# Changing an antibody Fv against a TusA family sulfurtransferase

The target was a sulfurtransferase TusA family protein: MSHADWEDVVDSPEELDDETAESLLEGAAAVQDMTGEVCPYPQIEAKKAIQRLESGDLLVQETDHVPSTENVPKSVEGEAEAQVWRSGDGLYRIFLRKA

The starting Fv, numbered sequentially along each chain, was: VH: EVQLVESGGGLVQPGGSLRLSCAASGFDLSLFAMNWVRQAPGKGLEWVGEIGDEDDGGTTHYAESVKGRFTISRDDSKNSLYLQMNSLKTEDTAVYYCARLASVDSKFGIILLRSGPWGQGTTVTVSS VL: DIVMTQTPLSLSVTPGQPASISCKSSQSLLYKRGFTGLNWVLQKPGQSPQRLIYEVKIRSSGVPDRFSGSGSGTDFTLKISRVEAEDVGVYYCMQDKSPPTFGQGTKLEIK

Here is the predicted structure of the unmutated complex.
């Protein structure tokens, strides 16, 4: 998952195991269903949601668009920290915690 | 620090008009639906009306008791919310609060807003 | 509009004892994805309302853990495990789906 291309500590988002992801999901302050959506809508909607949240709040975005699992975290880098969960066959959840 | 400050309350005769203002600081008003809530002396909280955020196009909704007499507006460039009250009645006597209340229910999901802040309130007295 | 009904409307509690407030909604407060638009608001004497709990059970910042919310669908409860003098005021349940509506309020007093 991690790559050597760093801006200090920039990496691919941490991948979550099922138990941790399910526990975090119960504490989400916001959820988004972006299944069926492609660039740039997942990034736009994540940024809008993060702007409305408070520090420490968790946004969870569900997607079936694999590039979103890296592009959405990048689009909010510096504003939120990201973790990714492979939540099903072809489904992912991007966990974004507002800084 | 997030804050709402109401102003413009006062004494007015039945049939009169008042314009209330609500100044927001510490957050971008354009991102949120905003509400007016009132509290008559010795009574509970009563929702008055709502104006949607910029993405909603500023759509307004009103309690039946004030529909047609009250108008909510916003000026996002001044980070301010307004309540124009016309044809006032004695039953409109209350402390008026502006507040950020509703969760965002959008096409893609729900953003929980941790309701608040509320302003300190401004008093409107409608009396002869 | 969704009607919110609170019971009791008045409560007198000895300091250190628990308190419980019920709130029932005329319609389900459930959103998509399992969120529930039920909030608790406290108005202390001479003060403006303040948020206490949102999404049924999540305490607002600075709210002591002796406050807890529970419930689902149309039936909700606010509990205070040990009432303190600073807890006096009027407690409102509020639904935030649209348009926001409030329960009648429950006045909490110290016995």
């Amino acid at each position: 998952m991690s790559h050597a291309d760093w801006e200090d500590v920039v990496d691919s988002p941490e991948e979550l195991d099922d138990e941790t992801a399910e526990s975090l999901l119960e504490g989400a302050a916001a959820v988004q269903d972006m299944t069926g959506e492609v660039c740039p809508y997942p990034q736009i909607e994540a940024k809008k949601a993060i702007q409305r949240l408070e520090s420490g709040d968790l946004l969870v975005q569900e997607t079936d668009h694999v590039p979103s699992t890296e592009n959405v975290p990048k689009s909010v880098e510096g504003e939120a920290e990201a973790q990714v969960w492979r939540s099903g066959d072809g489904l992912y959840r991007i966990f974004l915690r507002k800084a | 620090e997030v804050q709402l400050v109401e102003s413009g309350g006062g004494l007015v005769q039945p049939g009169g008009s008042l314009r209330l203002s609500c100044a927001a600081s510490g957050f971008d008003l354009s991102l949120f639906a905003m509400n007016w809530v009132r509290q008559a002396p010795g009574k509970g909280l009563e929702w008055v009306g709502e104006i949607g955020d910029e993405d909603d196009g500023g759509t307004t909704h009103y309690a039946e008791s004030v529909k047609g007499r009250f108008t909510i507006s916003r000026d996002d460039s001044k980070n301010s919310l307004y309540l124009q009250m016309n044809s006032l009645k004695t039953e409109d006597t209350a402390v008026y609060y502006c507040a950020r209340l509703a969760s965002v229910d959008s096409k893609f999901g729900i953003i929980l807003l941790r309701s608040g802040p509320w302003g300190q309130g401004t008093t409107v007295t409608v009396s002869s | 509009d969704i009607v919110m009904t609170q019971t009791p409307l008045s409560l007198s509690v000895t300091p250190g004892q628990p308190a419980s407030i019920s709130c029932k909604s005329s319609q389900s407060l459930l959103y998509k994805r399992g969120f529930t638009g039920l909030n608790w608001v406290l108005q202390k004497p001479g003060q403006s309302p303040q948020r206490l709990i949102y999404e049924v059970k999540i305490r607002s910042s600075g709210v002591p853990d002796r406050f807890s919310g529970s419930g689902s669908g149309t039936d909700f409860t606010l509990k205070i495990s040990r009432v303190e003098a600073e807890d006096v005021g009027v407690y409102y349940c509020m639904q935030d789906k649209s348009p926001p509506t409030f329960g009648q309020g429950t006045k909490l007093e110290i016995k």

Nothing was measured in a lab: all structures and effects on binding are a model's predictions.

## Heavy-chain Ile111Leu and Arg114Val

Ile111Leu with Arg114Val appeared to impair predicted binding, so the starting Fv remained the working design. Heavy-chain Arg114 had formed salt bridges with the target's Glu54 and Asp57, which a short, neutral valine cannot do. At heavy-chain 111, both residues only grazed the target. The lost charge pairing may have contributed, but the changes were not tested separately.

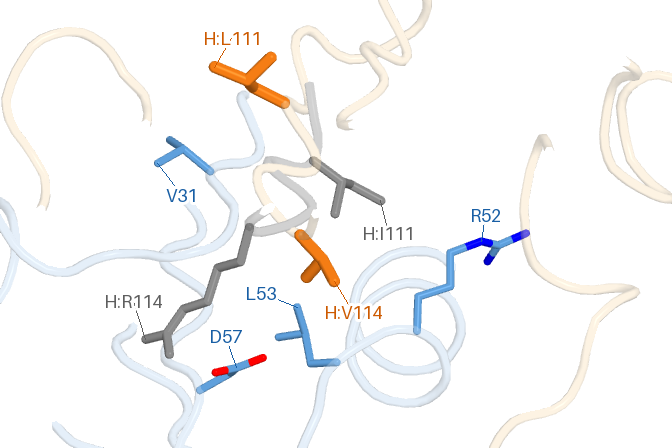
Heavy-chain Ile111Leu and Arg114Val near target Val31, Arg52, Leu53 and Asp57 (blue), with old side chains (gray) overlaid on the new pose and its side chains (orange). Dashes in these pictures mark polar contacts in a single prediction; the text counts only contacts that most of the models share.

## Heavy-chain Arg114Ile and light-chain Arg33Phe

Arg114Ile with Arg33Phe was expected to leave binding about as it was, and neither change was kept. The isoleucine gave up the salt bridges to target Glu54 and Asp57 and rested against Ala29. The phenylalanine still lay against target Val31 and Asp33, losing the bridges to Asp33 and Glu62 but also removing a positive charge near target Arg93. Gains and losses may have cancelled.

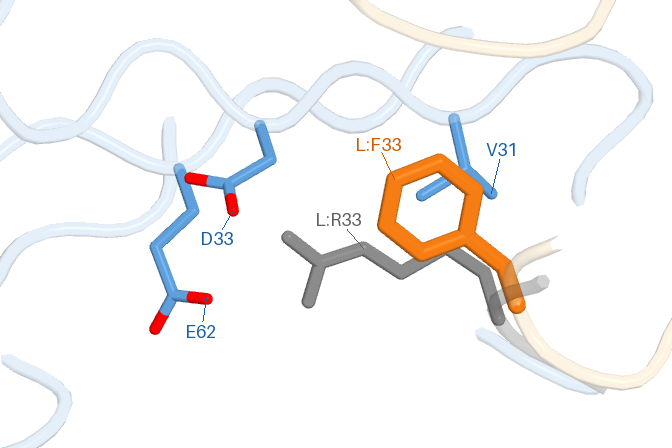
Light-chain Arg33Phe beside target Val31, Asp33 and Glu62.

## Heavy-chain Ser115Lys and light-chain Arg33Tyr

Carrying Ser115Lys and Arg33Tyr, the binder improved in predicted binding and became the working design. Heavy-chain Ser115 had made no lasting contact, whereas the longer, positive lysine reached target Glu54 and formed a salt bridge. Light-chain Tyr33 gave up arginine's charge interactions but kept its packing against target Val31 and Asp33. Heavy-chain Asp55 also settled against target Lys48. Either change, or both, could explain the gain.

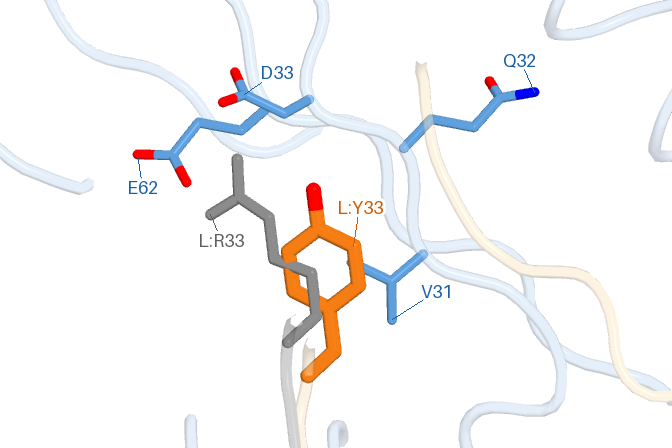
Light-chain Arg33Tyr with target Val31, Gln32, Asp33 and Glu62.

## Heavy-chain Phe108Lys and Arg114Val

In the model, Phe108Lys with Arg114Val appeared to impair binding severely, and the mutant was dropped. Heavy-chain Phe108 had made a backbone-to-backbone hydrogen bond with target Asp33 while nestling against Met34, Glu37 and Glu45. Lysine only skimmed this patch, despite its acidic residues. The valine lost arginine's contacts with target Glu54, Ser55 and Asp57. New packing between heavy-chain Leu112 and target Arg52 evidently could not compensate.

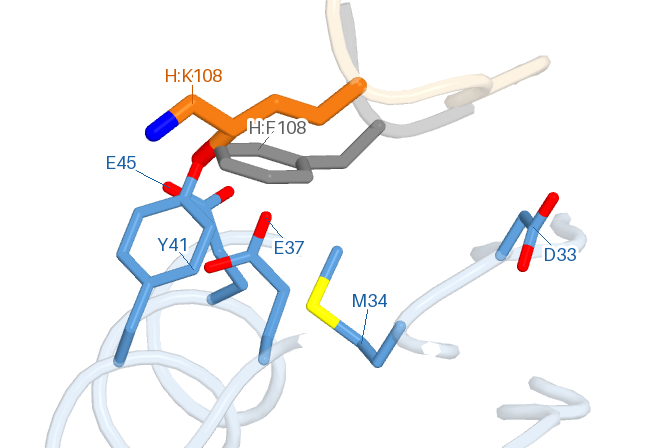
Heavy-chain Phe108Lys among target Asp33, Met34, Glu37, Tyr41 and Glu45.

## Light-chain Tyr31Leu and Lys32Arg

Tyr31Leu with Lys32Arg was expected to improve binding, and both changes entered the working design. Neither position touched the target consistently before or after, so the contacts do not explain the gain. An effect on the shape of CDR-L1, which carries light-chain Tyr33 and Phe35, is one possibility.

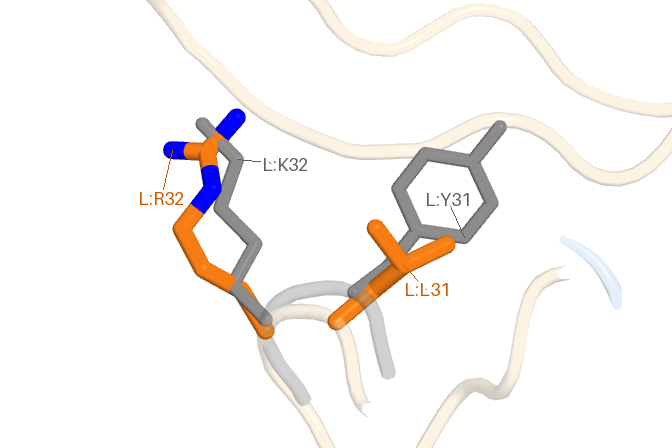
Light-chain Tyr31Leu and Lys32Arg, with no target residue near enough to draw.

## Heavy-chain Phe108Lys and light-chain Tyr33Phe

With Phe108Lys and Tyr33Phe, the binder fell far below the working design in predicted binding and was set aside. The lysine held on to target Glu45 alone, losing the backbone bond to Asp33. Light-chain Phe33 extended its packing from target Val31 to Asp33 and Glu62, but the Fv moved on the target. Heavy-chain Ile110 lost its backbone bond to target Val31, and heavy-chain Ile111 left target Ala30 and Leu53, suggesting that CDR-H3 had come partly unseated.

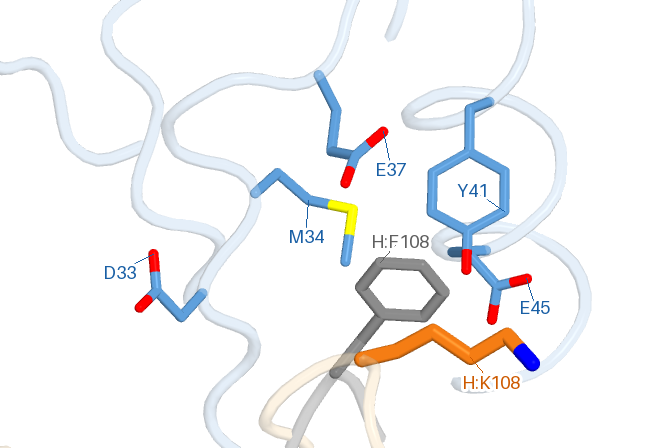
Heavy-chain Phe108Lys near target Asp33, Met34, Glu37, Tyr41 and Glu45.

## Heavy-chain Phe108Tyr and Arg114Leu

Phe108Tyr with Arg114Leu appeared to weaken modelled binding greatly, so the working design stood. Tyrosine reproduced the phenylalanine's contacts, but leucine, which has no charge or side-chain hydrogen bond donor, let go of target Glu54, Ser55 and Asp57. Heavy-chain Asp55 and Ile111 also lost their packing against target Lys48 and Leu53, respectively. The contacts point toward the missing arginine, although a cost from tyrosine's hydroxyl cannot be excluded.

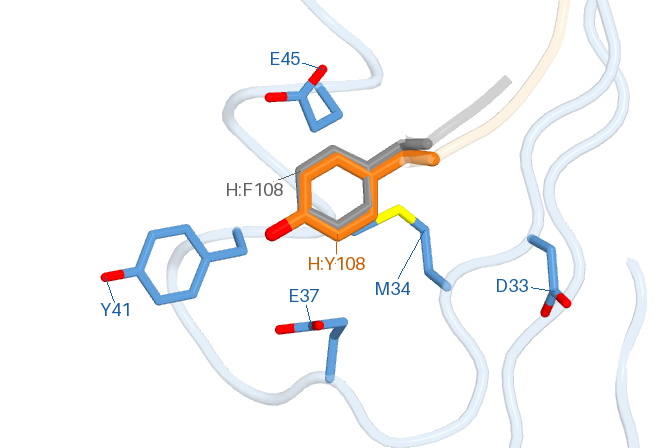
Heavy-chain Phe108Tyr with target Asp33, Met34, Glu37, Tyr41 and Glu45.

## Heavy-chain Asp55Val and Phe108Tyr

Asp55Val with Phe108Tyr was expected to weaken binding sharply and was discarded. Heavy-chain Asp55 had paired its negative charge with target Lys48 and Arg52, whereas valine merely brushed Lys48. Tyrosine again preserved the old contacts, and heavy-chain Ile111 again left target Leu53. Removing an acid from a basic patch is a plausible cause, but both mutants containing heavy-chain Tyr108 fared badly, so it may share the blame.

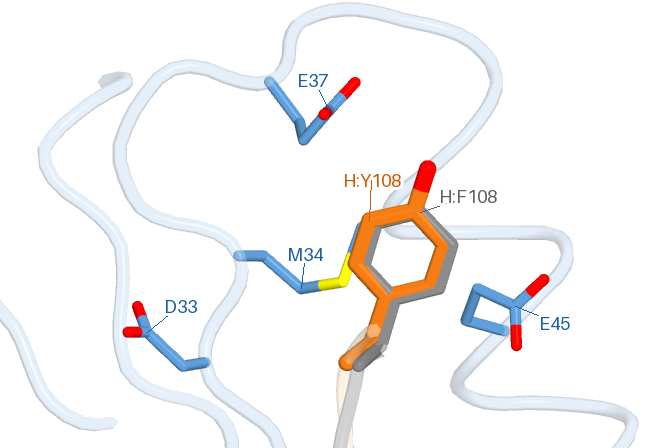
Heavy-chain Phe108Tyr beside target Asp33, Met34, Glu37 and Glu45.

## Heavy-chain Ile110Asn and light-chain Phe35Leu

Carrying Ile110Asn and Phe35Leu, the binder was heavily impaired in computed binding, and neither change was retained. The asparagine leaned on target Gln32 and lost isoleucine's backbone bond to target Val31. Light-chain Leu35 scarcely reached that valine, which the larger ring had covered.

The Fv took up a different position, with heavy-chain Ile111 and Leu113 now bonding to the backbone of target Val31 and Ala29, respectively. Meanwhile, Ile111 lost its packing against target Ala30 and Ala49. The loop seems to have slid along the target, and new hydrogen bonds did not rescue it.

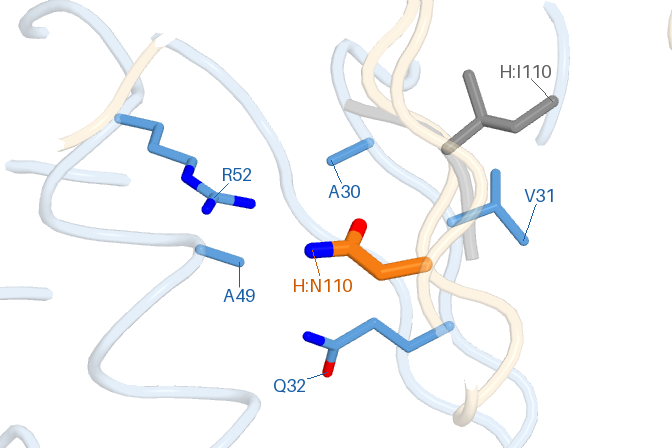
Heavy-chain Ile110Asn among target Ala30, Val31, Gln32, Ala49 and Arg52.

## Heavy-chain Leu31Gln and Ile110Trp

Leu31Gln with Ile110Trp appeared to impair predicted binding by a wide margin, and the mutant was rejected. Glutamine kept the backbone hydrogen bond to target Arg52 but lost leucine's packing against target Gln51 and Arg52. Tryptophan pressed against target Gln32, Ala49 and Arg52 and hydrogen-bonded to Glu45, yet lost the backbone bond to Val31. Contacts also rearranged farther along the loop. The bulky ring's new interactions apparently could not offset these losses.

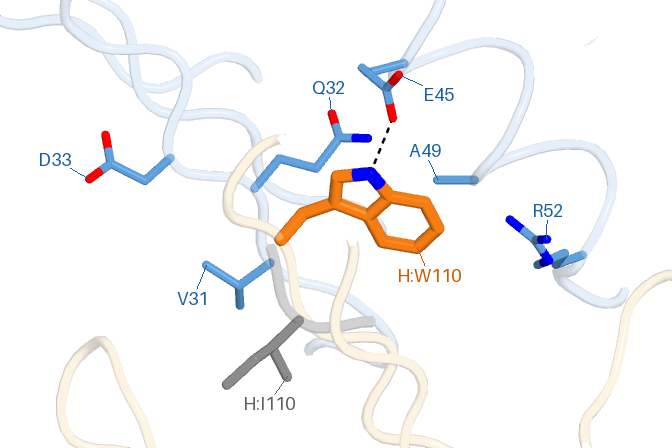
Heavy-chain Ile110Trp near target Val31, Gln32, Glu45, Ala49 and Arg52, with the old binder overlaid on the new pose.

## Heavy-chain Ile111Leu and Arg114Val, revisited

On the updated working design, Ile111Leu with Arg114Val was expected to weaken binding greatly and was again left behind. By now heavy-chain Ile111 sat against target Ala30, Ala49, Arg52 and Leu53. Leucine, equal in size but branched differently, made only glancing contacts, suggesting that shape matters here. Valine retained just a faint touch on target Asp57, and neighbouring heavy-chain Lys115 lost its salt bridge to target Glu54.

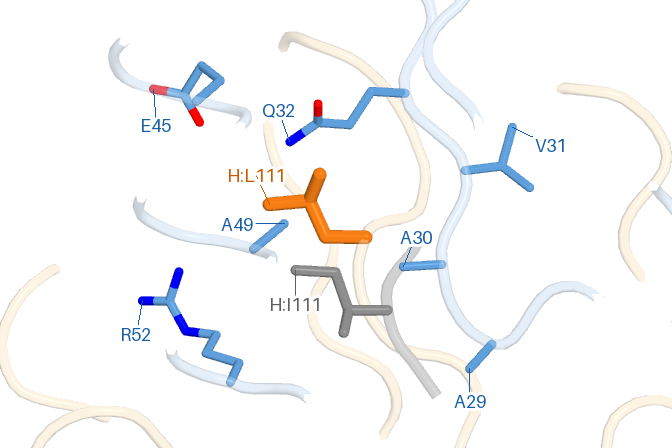
Heavy-chain Ile111Leu with target residues including Ala29, Ala30, Ala49 and Arg52.

## Heavy-chain Phe108Leu and Arg114His

Bearing Phe108Leu and Arg114His, the binder was predicted to bind less well than the working design, which stayed in place. Leucine kept the backbone bond to target Asp33 and the packing against Met34 and Glu45, but lost Glu37. Histidine still touched target Glu54 and Asp57, with a hydrogen bond replacing the salt bridge to Asp57. This partial mimicry may explain why the setback was smaller than for other mutants changing both positions.

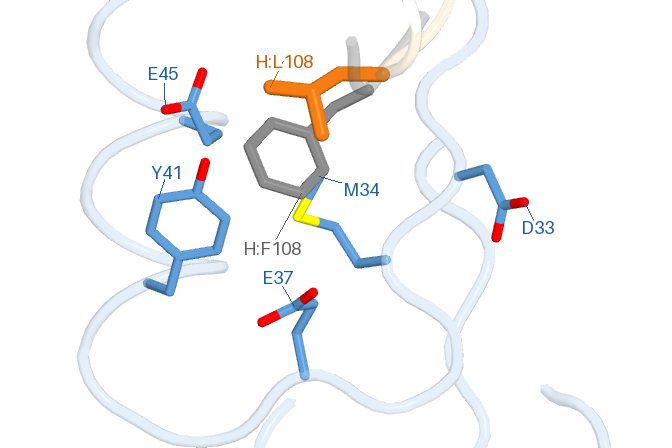
Heavy-chain Phe108Leu near target Asp33, Met34, Glu37, Tyr41 and Glu45.

## Heavy-chain Ile110Tyr

Ile110Tyr appeared to improve modelled binding and joined the working design. Unlike asparagine and tryptophan in the earlier mutants, tyrosine preserved the backbone bond to target Val31, though it added no contact of its own. Elsewhere, heavy-chain Leu113 came to rest on target Arg52, while heavy-chain Arg114 lost its hydrogen bond to target Ser55 and heavy-chain Lys115 parted from target Glu54. The gain belongs to this lone change, but the mixed contacts do not clearly explain it.

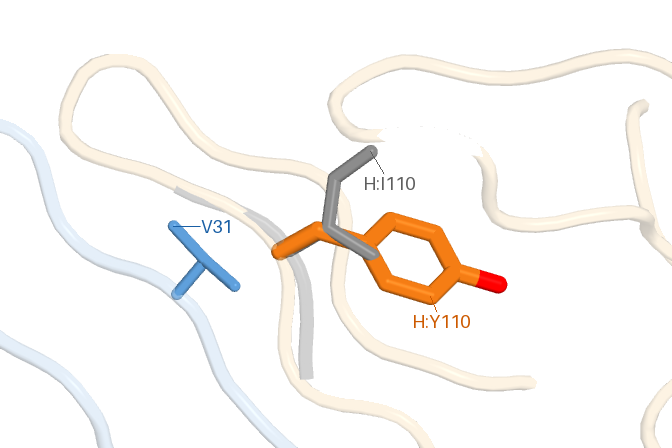
Heavy-chain Ile110Tyr beside target Val31.

## Heavy-chain Phe108Lys

Phe108Lys alone was expected to weaken binding and was not adopted. Lysine kept the backbone bond to target Asp33 and the contact with Met34, and even formed a salt bridge with Glu37. However, it lost the ring's packing against target Glu37 and Glu45. Glutamates have nonpolar stems as well as charged tips, and covering them was probably worth more here than pairing with their charge.

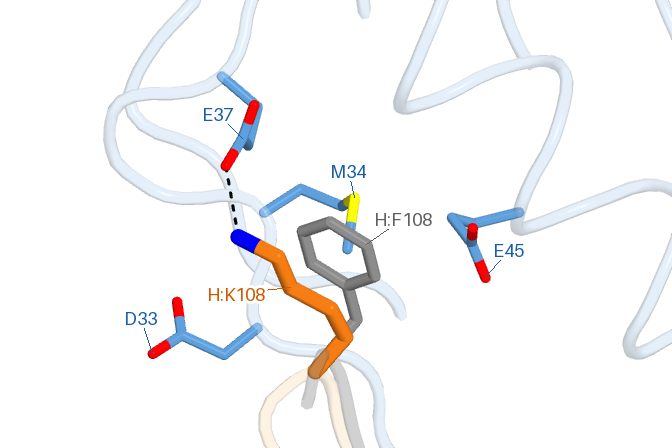
Heavy-chain Phe108Lys with target Asp33, Met34, Glu37 and Glu45.

## Heavy-chain Phe108Lys and Ile111Leu

Carrying Phe108Lys and Ile111Leu, the binder was far weaker than the working design in predicted binding, and it was dropped. Lysine made the same contacts as it had alone. Leucine lost isoleucine's fit against target Ala30, Ala49 and Leu53 and only brushed Ala29, Ala30 and Val31. Since the lysine by itself had cost less on the same working design, Ile111Leu seems to have added its own penalty.

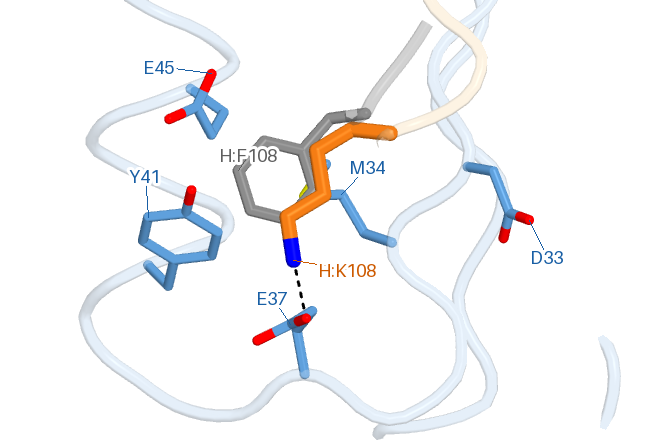
Heavy-chain Phe108Lys among target Asp33, Met34, Glu37, Tyr41 and Glu45.

## The final design

The best design carried heavy-chain Ile110Tyr and Ser115Lys with light-chain Tyr31Leu, Lys32Arg and Arg33Tyr. It was predicted to bind far better than the starting Fv, with a confidently modelled interface.

Its sequence was: VH: EVQLVESGGGLVQPGGSLRLSCAASGFDLSLFAMNWVRQAPGKGLEWVGEIGDEDDGGTTHYAESVKGRFTISRDDSKNSLYLQMNSLKTEDTAVYYCARLASVDSKFGYILLRKGPWGQGTTVTVSS VL: DIVMTQTPLSLSVTPGQPASISCKSSQSLLLRYGFTGLNWVLQKPGQSPQRLIYEVKIRSSGVPDRFSGSGSGTDFTLKISRVEAEDVGVYYCMQDKSPPTFGQGTKLEIK

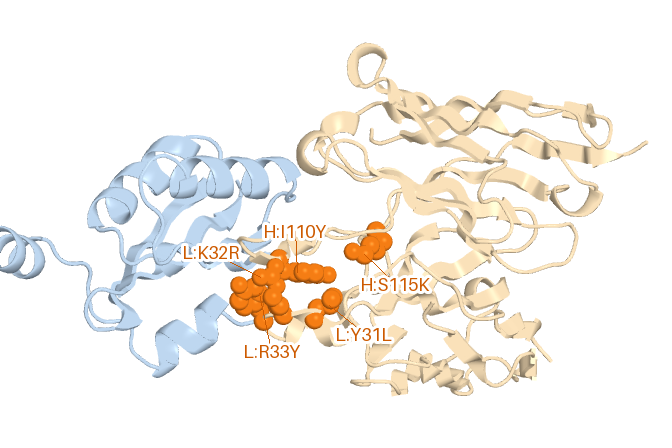
The final complex, with the target in pale blue, the binder in pale orange and side chains that differ from the start as orange spheres.

## What this target wants from a binder

The predictions favored a CDR-H3 lying along the target's backbone, with heavy-chain 108, 110 and 112 hydrogen-bonded to target Asp33, Val31 and Ala29, respectively. Among the heavy-chain residues tried, they preferred phenylalanine at 108 to cover target Met34, Glu37 and Glu45, tyrosine at 110, and isoleucine at 111 to fit target Ala30, Ala49 and Leu53.

Around that core, they favored matching charges: heavy-chain Asp53 and Asp55 facing the target's Lys48 and Arg52 patch, and heavy-chain Arg100 and Arg114 facing its Glu54 and Asp57 patch. Nonpolar heavy-chain Leu31, Phe32 and Leu113 lay against target Arg52, while aromatic light-chain Tyr33 and Phe35 covered target Val31. None of these was changed alone, so their individual worth is less certain.

The predictions argued most directly against lysine at heavy-chain 108 and leucine at heavy-chain 111. Mutants replacing heavy-chain Asp55 or Arg114 also lost ground, apart from the roughly neutral one containing Arg114Ile. Every mutant that broke the backbone bond between heavy-chain 110 and target Val31 fared far worse in the model, whatever contacts it gained in exchange.